Nanobody variants against Enterocin A Immunity

Target, Enterocin A Immunity: MSAKNKLKIDEQKVLNDIYDLVLDPNTLEQERNVLLSCKNSIEKGGNLFFCIRQLQKDLRPFAIKLELSTKVSKYYVEISNYKTFDRRFSIGFFW

Starting nanobody (numbered sequentially, not by an antibody scheme): QVQLQESGGGLVQPGGSLRLSCAASGTIFALLYMGWYRQAPGKERELVASIIGPRLISYAESVEGRFTISRDNVKNTLYLQMNSLKPEDTAMYYCRDGPTDSWGQGTQVTVSS

Co-folded model of the target and the binder:
């Protein structure tokens, strides 16, 4: 319980971060679309970890080409660093 | 803003190796969203390799298996190890910090027989 709670992603923080990105005038239309899709999934009761992973997946084609806008790129790196892993992934590798 | 300085370019024979360095200074996002580009004369600049977050690395098909991107956060330096160099790798090589859209001045790599 306590170790997992220290690693848990805060749903309200995620929703607030997404709202800020969607409202940013420098956010690109393709970025705004996937951000809104993630927000809607969370608001409909979707599993937070899966919603964040889907957002990463949807942004990845733009990320690997270094085409993300400034704030979205910073957020992409942030969510890629979320330690949402259970203890079997404590060896530090990403999927 | 971040300042980027490439080095390590030069003249090398086909099959040779070079290691490029990109020293970063100023405000930087821990070298977590960066890449190497190259531009040959008369060509568009192309992405060669990118490094995103802790472990996401991507390469252009033309260099995959021959080039390796890496970073050293203690030295604030991004590297490109280039092995098995070919004449078509001849270009000016640039590093870029994605979040600030900052570019270095470039370092020339020339591969000639």
């Amino acid at each position: 319980m306590s170790a997992k709670n220290k690693l848990k992603i805060d749903e309200q923080k995620v929703l607030n971060d997404i709202y800020d990105l969607v409202l940013d005038p420098n956010t690109l239309e393709q970025e705004r679309n996937v951000l809104l899709s993630c927000k809607n999934s969370i608001e409909k009761g979707g599993n937070l970890f899966f919603c964040i992973r889907q957002l990463q997946k949807d942004l990845r084609p733009f990320a690997i080409k270094l085409e993300l806008s400034t704030k979205v790129s910073k957020y992409y790196v942030e969510i890629s660093n979320y330690k949402t892993f259970d203890r079997r992934f404590s060896i530090g590798f990403f999927w | 803003q971040v300042q980027l300085q490439e080095s390590g370019g030069g003249l090398v024979q086909p099959g040779g190796s070079l290691r490029l360095s990109c020293a970063a200074s100023g405000t930087i996002f821990a070298l977590l969203y960066m890449g190497w580009y190259r531009q040959a004369p008369g060509k568009e600049r192309e992405l060669v390799a990118s490094i995103i977050g802790p472990r996401l690395i991507s390469y252009a098909e033309s260099v995959e298996g021959r080039f390796t991107i890496s970073r050293d956060n203690v030295k604030n330096t991004l590297y490109l190890q280039m092995n098995s160099l070919k004449p078509e790798d001849t270009a000016m090589y640039y590093c870029r910090d994605g979040p600030t859209d900052s570019w270095g001045q470039g370092t020339q790599v020339t591969v000639s027989s």

Every structure and outcome here is a prediction, and no affinity has been measured.

1. P54D, in the binder's CDR2, is disfavored by the calculation. The proline rests against target N81 and F94, whereas the aspartate variant cannot be placed reliably on the target. A charged group is probably a poor substitute for a nonpolar ring beside phenylalanine, and the loop may also miss proline's rigidity. The starting design remains the parent sequence.

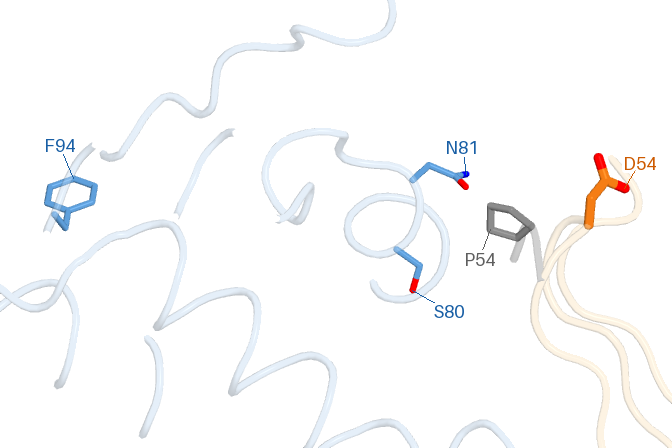
P54D near target S80, N81 and F94, with the old side chain in gray, the new one in orange and target residues in blue. The close-ups each come from a single predicted structure, whose polar contacts are dashed; the discussion ignores those that don't recur across predictions.

2. The calculation disfavors Y33W in CDR1. The tyrosine lies against target A63, L66, L68 and S73 and hydrogen bonds to the backbone of E67 and L68. With tryptophan, no dependable complex emerges. Its larger, rigid ring may not fit among these residues, and the swap is dropped.

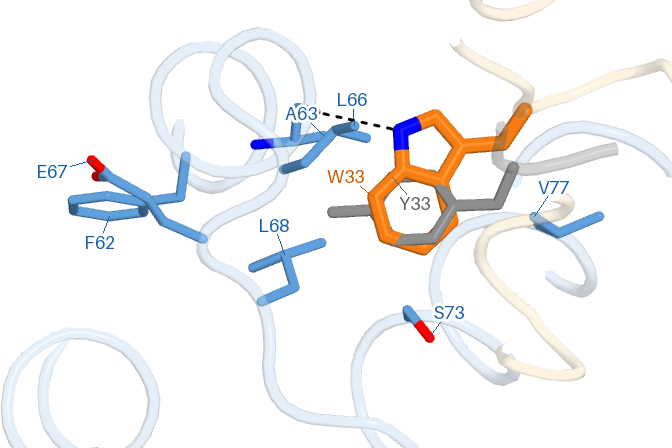
Y33W among target A63, L66, E67, L68 and S73.

3. L32R, also in CDR1, comes out disfavored. Leucine makes a hydrophobic contact with V77 on a target helix, and the arginine variant has no well-defined binding mode. The likely problem is that a long, charged side chain is a poor partner for valine. L32 stays.

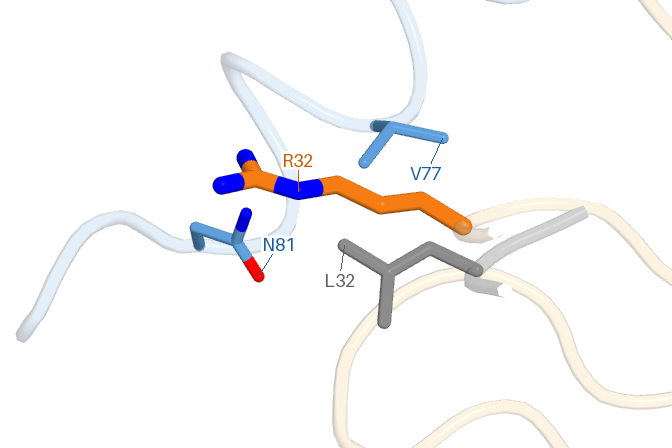
L32R beside target V77 and N81.

4. With I52E in CDR2, the calculation favors the parent sequence. Isoleucine covers target A63, I64 and Y76, a largely nonpolar patch, and glutamate leaves the binder's placement uncertain. Burying a carboxylate there would presumably strip away its water without supplying a compensating charge.

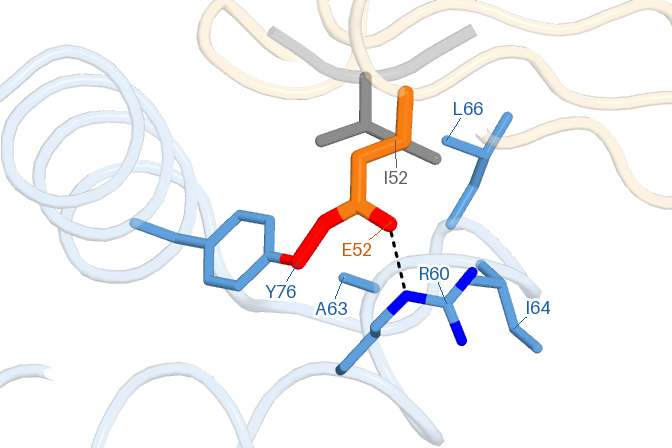
I52E with target R60, A63, I64, L66 and Y76.

5. G35K, at the end of CDR1, is disfavored. Glycine only grazes target L66, and the lysine variant yields no trustworthy arrangement of the two chains. A residue with little contact can still matter: having no side chain here may leave room for the target loop that carries L66. The parent sequence is unchanged.

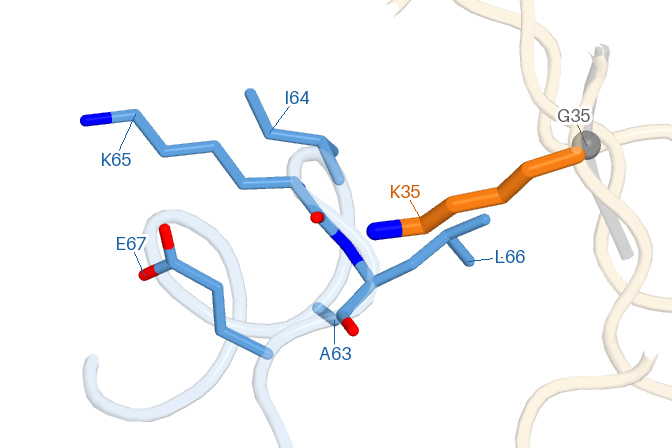
G35K laid onto the earlier design's pose, near target I64, K65, L66 and E67.

6. Y33M in CDR1 is strongly favored by the calculation. Methionine gives up tyrosine's hydrogen bonds to the target backbone and, in this model, its packing with L66 and L68. It keeps target A63 and S73 and reaches Y76 and V77. Elsewhere, binder L32 gains target W95 and binder P99 gains target S73. A flexible, nonpolar chain seems to fit between the helices well enough to outweigh the lost hydrogen bonds. This variant becomes the parent sequence.

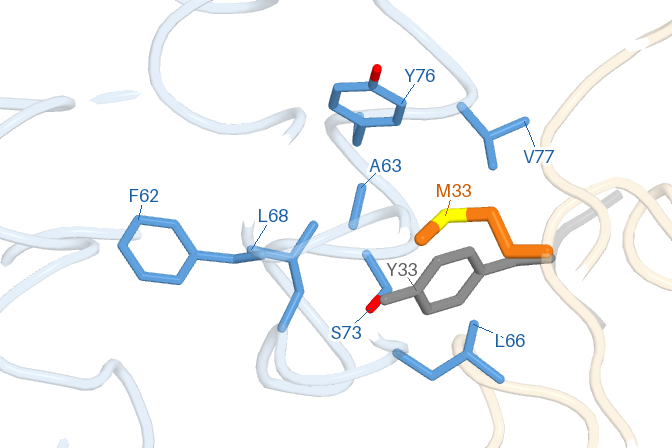
Y33M among target A63, L66, L68, S73, Y76 and V77.

7. P54L/L56M/I57L/G98H, spanning CDR2 and CDR3, is strongly disfavored. In the parent sequence, P54 meets target W95 and L56 meets target R60 and I64, while I57 brushes target I64 and G98 brushes target T70 and S73. None of the replacements holds a consistent contact. The binder shifts, losing the hydrogen bond from its R96 to the target L66 backbone, along with the contacts that L32 and P99 had just gained. No single swap can be blamed, and all are discarded.

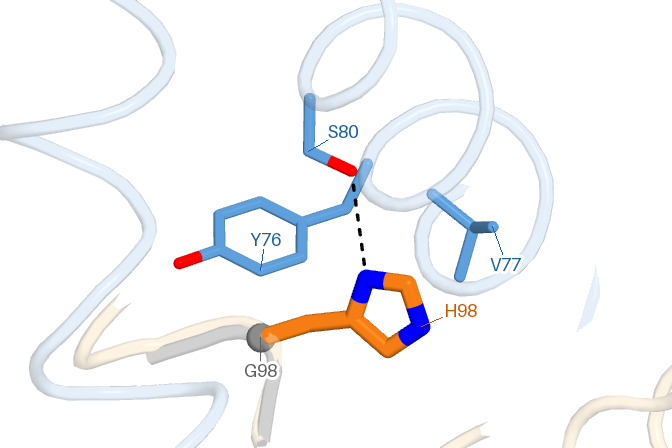
G98H with the old binder laid onto the new pose, near target Y76, V77 and S80.

8. The calculation favors P99V in CDR3. Proline sits against target S73 and K74, while valine retains only K74, so the contacts do not explain the gain. One possibility is that removing the proline ring lets the loop relax while keeping a nonpolar group beside the lysine's hydrocarbon stem. V99 joins M33 in the parent sequence.

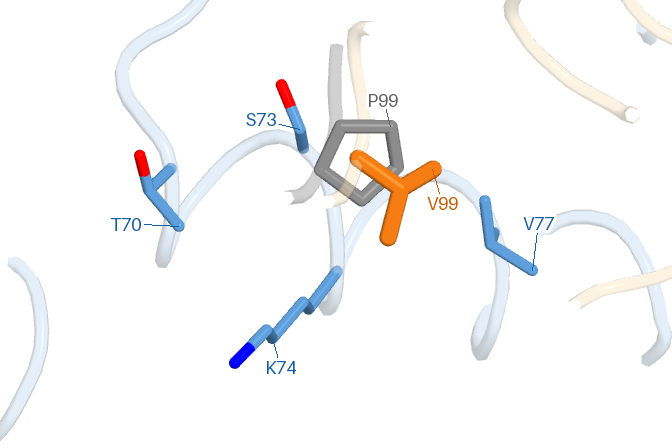
P99V beside target T70, S73, K74 and V77.

9. P54D in CDR2, now on the Y33M/P99V background, is disfavored. Here proline leans on target W95, and aspartate finds no lasting partner. Binder L32 also trades target W95 for V77. As in variant 1, the swap replaces a ring next to an aromatic residue with a charge, so lost packing or altered loop shape could be responsible. P54 is kept.

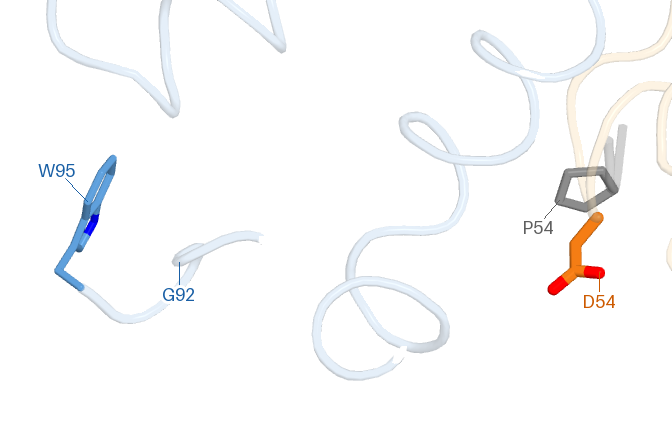
P54D near target G92 and W95.

10. I52S in CDR2 is disfavored by a wide margin. Isoleucine contacts target A63, I64 and W95. Serine stays against A63 and adds a hydrogen bond to its backbone, but loses I64 and W95, while binder L32 picks up target V77. The new hydrogen bond apparently cannot repay the loss of hydrophobic coverage, and the parent sequence stands.

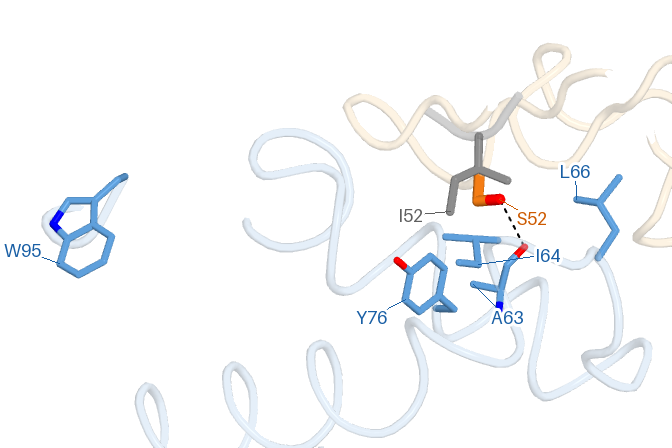
I52S with target A63, I64, L66, Y76 and W95.

11. For M33V in CDR1, the calculation strongly favors the parent sequence. There, methionine spans target A63, L66, S73 and V77, whereas valine only skims L66, S73 and V77. Binder I52 gains target L66 and Y76, and binder L32 loses target W95. Nonpolar character alone seems insufficient at position 33, since valine is probably too short to fill the space.

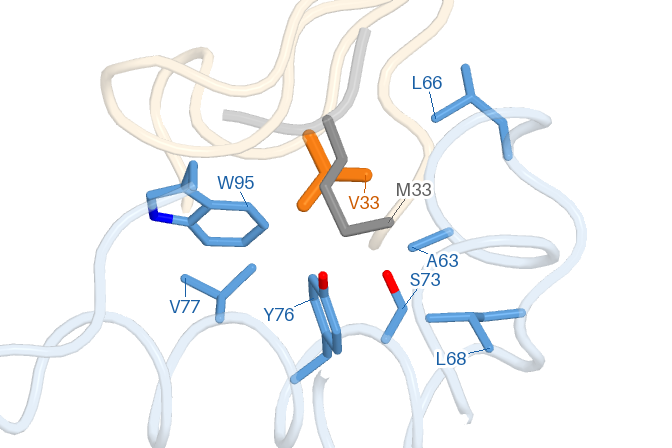
M33V among target A63, L66, S73, Y76, V77 and W95.

12. R96T, at the base of CDR3, is heavily disfavored. Arginine donates a hydrogen bond to the backbone of target L66, which threonine hardly reaches. Binder M33 and framework residue Y37 also lose their packing with L66. This suggests that the long arginine holds the target loop where its neighbors can close around the leucine. R96 is retained.

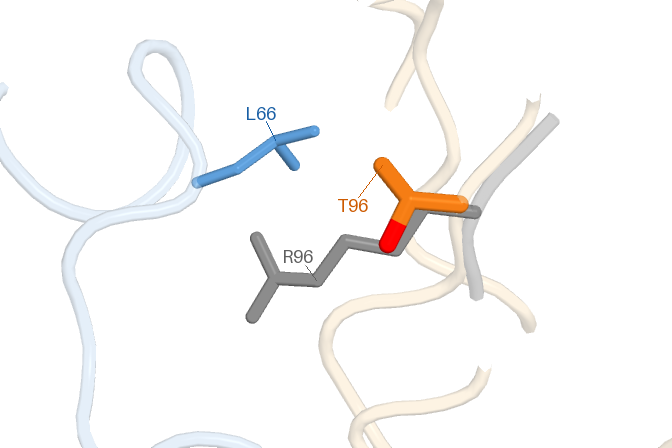
R96T next to target L66.

13. G98S in CDR3 is neither favored nor disfavored by the calculation. Glycine makes only glancing contact with target S73, while serine hydrogen bonds to it and rests against target L66. Binder L32 gains target V77, and binder M33 gains target Y76. The added contacts bring no clear benefit, perhaps because removing water from the hydroxyl offsets them. The parent sequence keeps glycine.

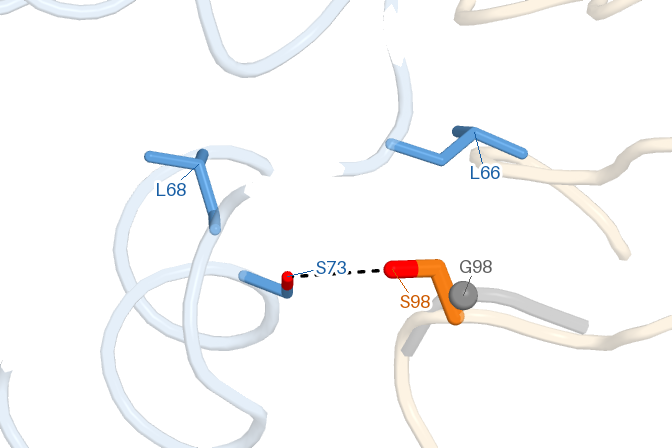
G98S beside target L66, L68 and S73.

14. The calculation strongly disfavors M33D/R96S/V99P/D101E, across CDR1 and CDR3. The swaps replace the methionine lying against target A63, L66, S73 and V77, the arginine bonded to the L66 backbone, the valine beside target K74 and an aspartate at the edge of target T70. No reliable complex is predicted. Variants 8, 11 and 12 make the changes at 33, 96 and 99 plausible causes, but their shares cannot be separated. None is carried forward.

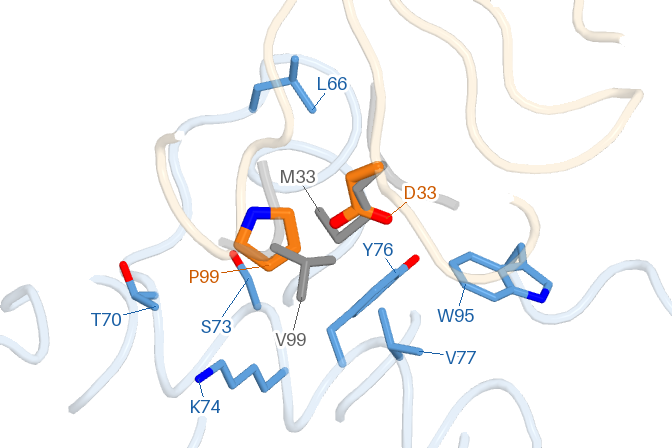
M33D and V99P laid onto the earlier design's pose, near target L66, T70, S73, K74 and V77.

15. I52V/L56D/S58A/G98A, across CDR2 and CDR3, is favored by the calculation. Where L56 lay against target R60 and W95, D56 forms a salt bridge with R60 and contacts target I64. A98 sets a methyl group against target L66, where glycine only grazed S73. Other contacts thin out: V52 merely skims target A63, I64, L66 and Y76 in place of isoleucine's packing with A63, I64 and W95, and A58 touches I64 more lightly than serine did. Binder L32 and P54 both release target W95, with L32 gaining V77. The charge pair and the methyl group may outweigh these losses, although no variant isolates either. All four swaps enter the parent sequence.

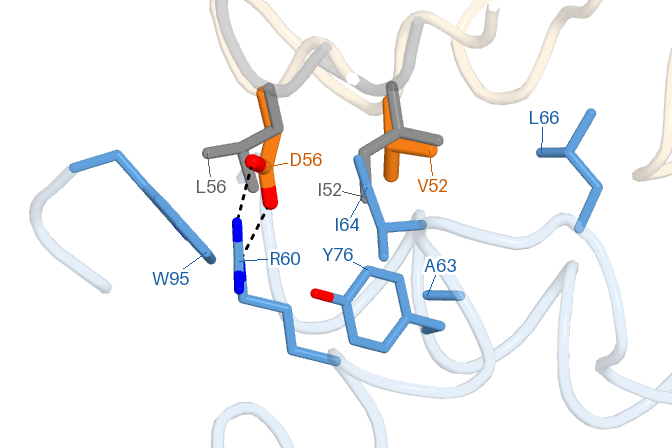
I52V and L56D with target R60, A63, I64, L66, Y76 and W95.

16. M33I in CDR1 comes out about level with the parent sequence. Isoleucine keeps target S73 and V77 but lacks methionine's packing with A63 and L66. Binder L32 and P54 regain target W95, and framework L47 picks up target L66 as binder A98 loses it. Being one carbon larger than valine may let isoleucine fill enough of the site, though the background also differs from that of variant 11. M33 stays.

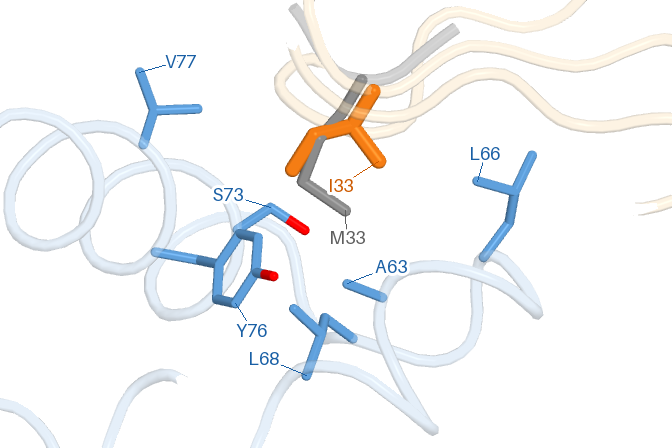
M33I among target A63, L66, L68, S73, Y76 and V77.

17. M33N/G35M/D56I/A98N, involving all three CDRs, is strongly disfavored. In the parent sequence, M33 spans target A63, L66, S73 and V77, G35 and A98 flank target L66, and D56 pairs with target R60 while touching I64. The variant has no dependable placement. Polar groups at nonpolar contacts, crowding around L66 and removal of the salt bridge could each contribute. The parent sequence is retained.

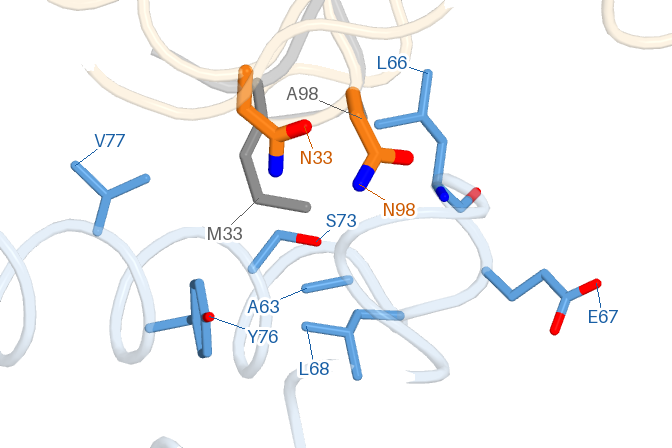
M33N and A98N laid onto the earlier design's pose, near target A63, L66, L68, S73 and V77.

The best design overall is variant 15, which carries Y33M/I52V/L56D/S58A/G98A/P99V. The calculation strongly favors it over the start and predicts its interface with confidence.

Final sequence: QVQLQESGGGLVQPGGSLRLSCAASGTIFALLMMGWYRQAPGKERELVASIVGPRDIAYAESVEGRFTISRDNVKNTLYLQMNSLKPEDTAMYYCRDAVTDSWGQGTQVTVSS

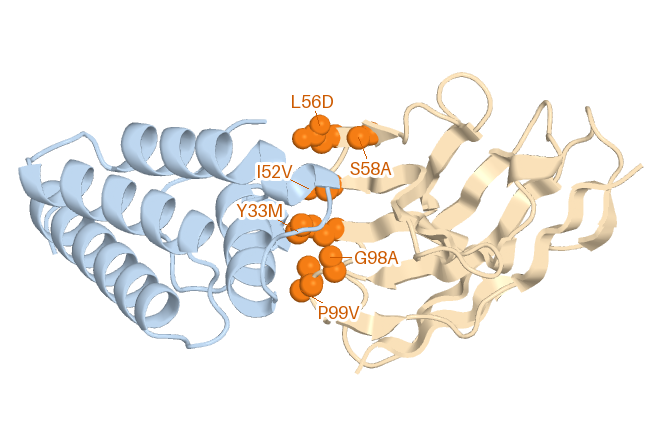
The whole final complex, with the target in pale blue, the binder in pale orange and side chains that differ from the start as orange spheres.

The predictions favor a binder that surrounds target L66, hydrogen bonds to the nearby backbone and covers the adjacent helices with nonpolar side chains. Binder position 33 gives the largest gain from a single swap and suits a medium-sized hydrophobic residue: methionine, or about equally isoleucine in the final background. Arginine is favored at 96, where it reaches the target L66 backbone. Binder Y37 and S50 also contact L66, S50 bonds to the target I64 backbone, and L47 lies against target K65, though no variant tests those positions.

Around this center, the predictions favor leucine at binder 32 against target V77, valine at 99 against target K74, proline over aspartate at 54, and a branched nonpolar residue at 52. Aspartate at 56, facing target R60, and alanine at 58 and 98 are supported only as a group with V52. Position 98 accommodates the small residues glycine, serine and alanine.

The calculation argues against aromatic rings or a short valine at binder 33, arginine at 32, lysine at 35, serine or glutamate at 52, and shortening R96. It also gives little reason to chase hydrogen bonds for their own sake, since serine adds one at 52 or 98 without improving the design, while Y33M gives them up and is strongly favored.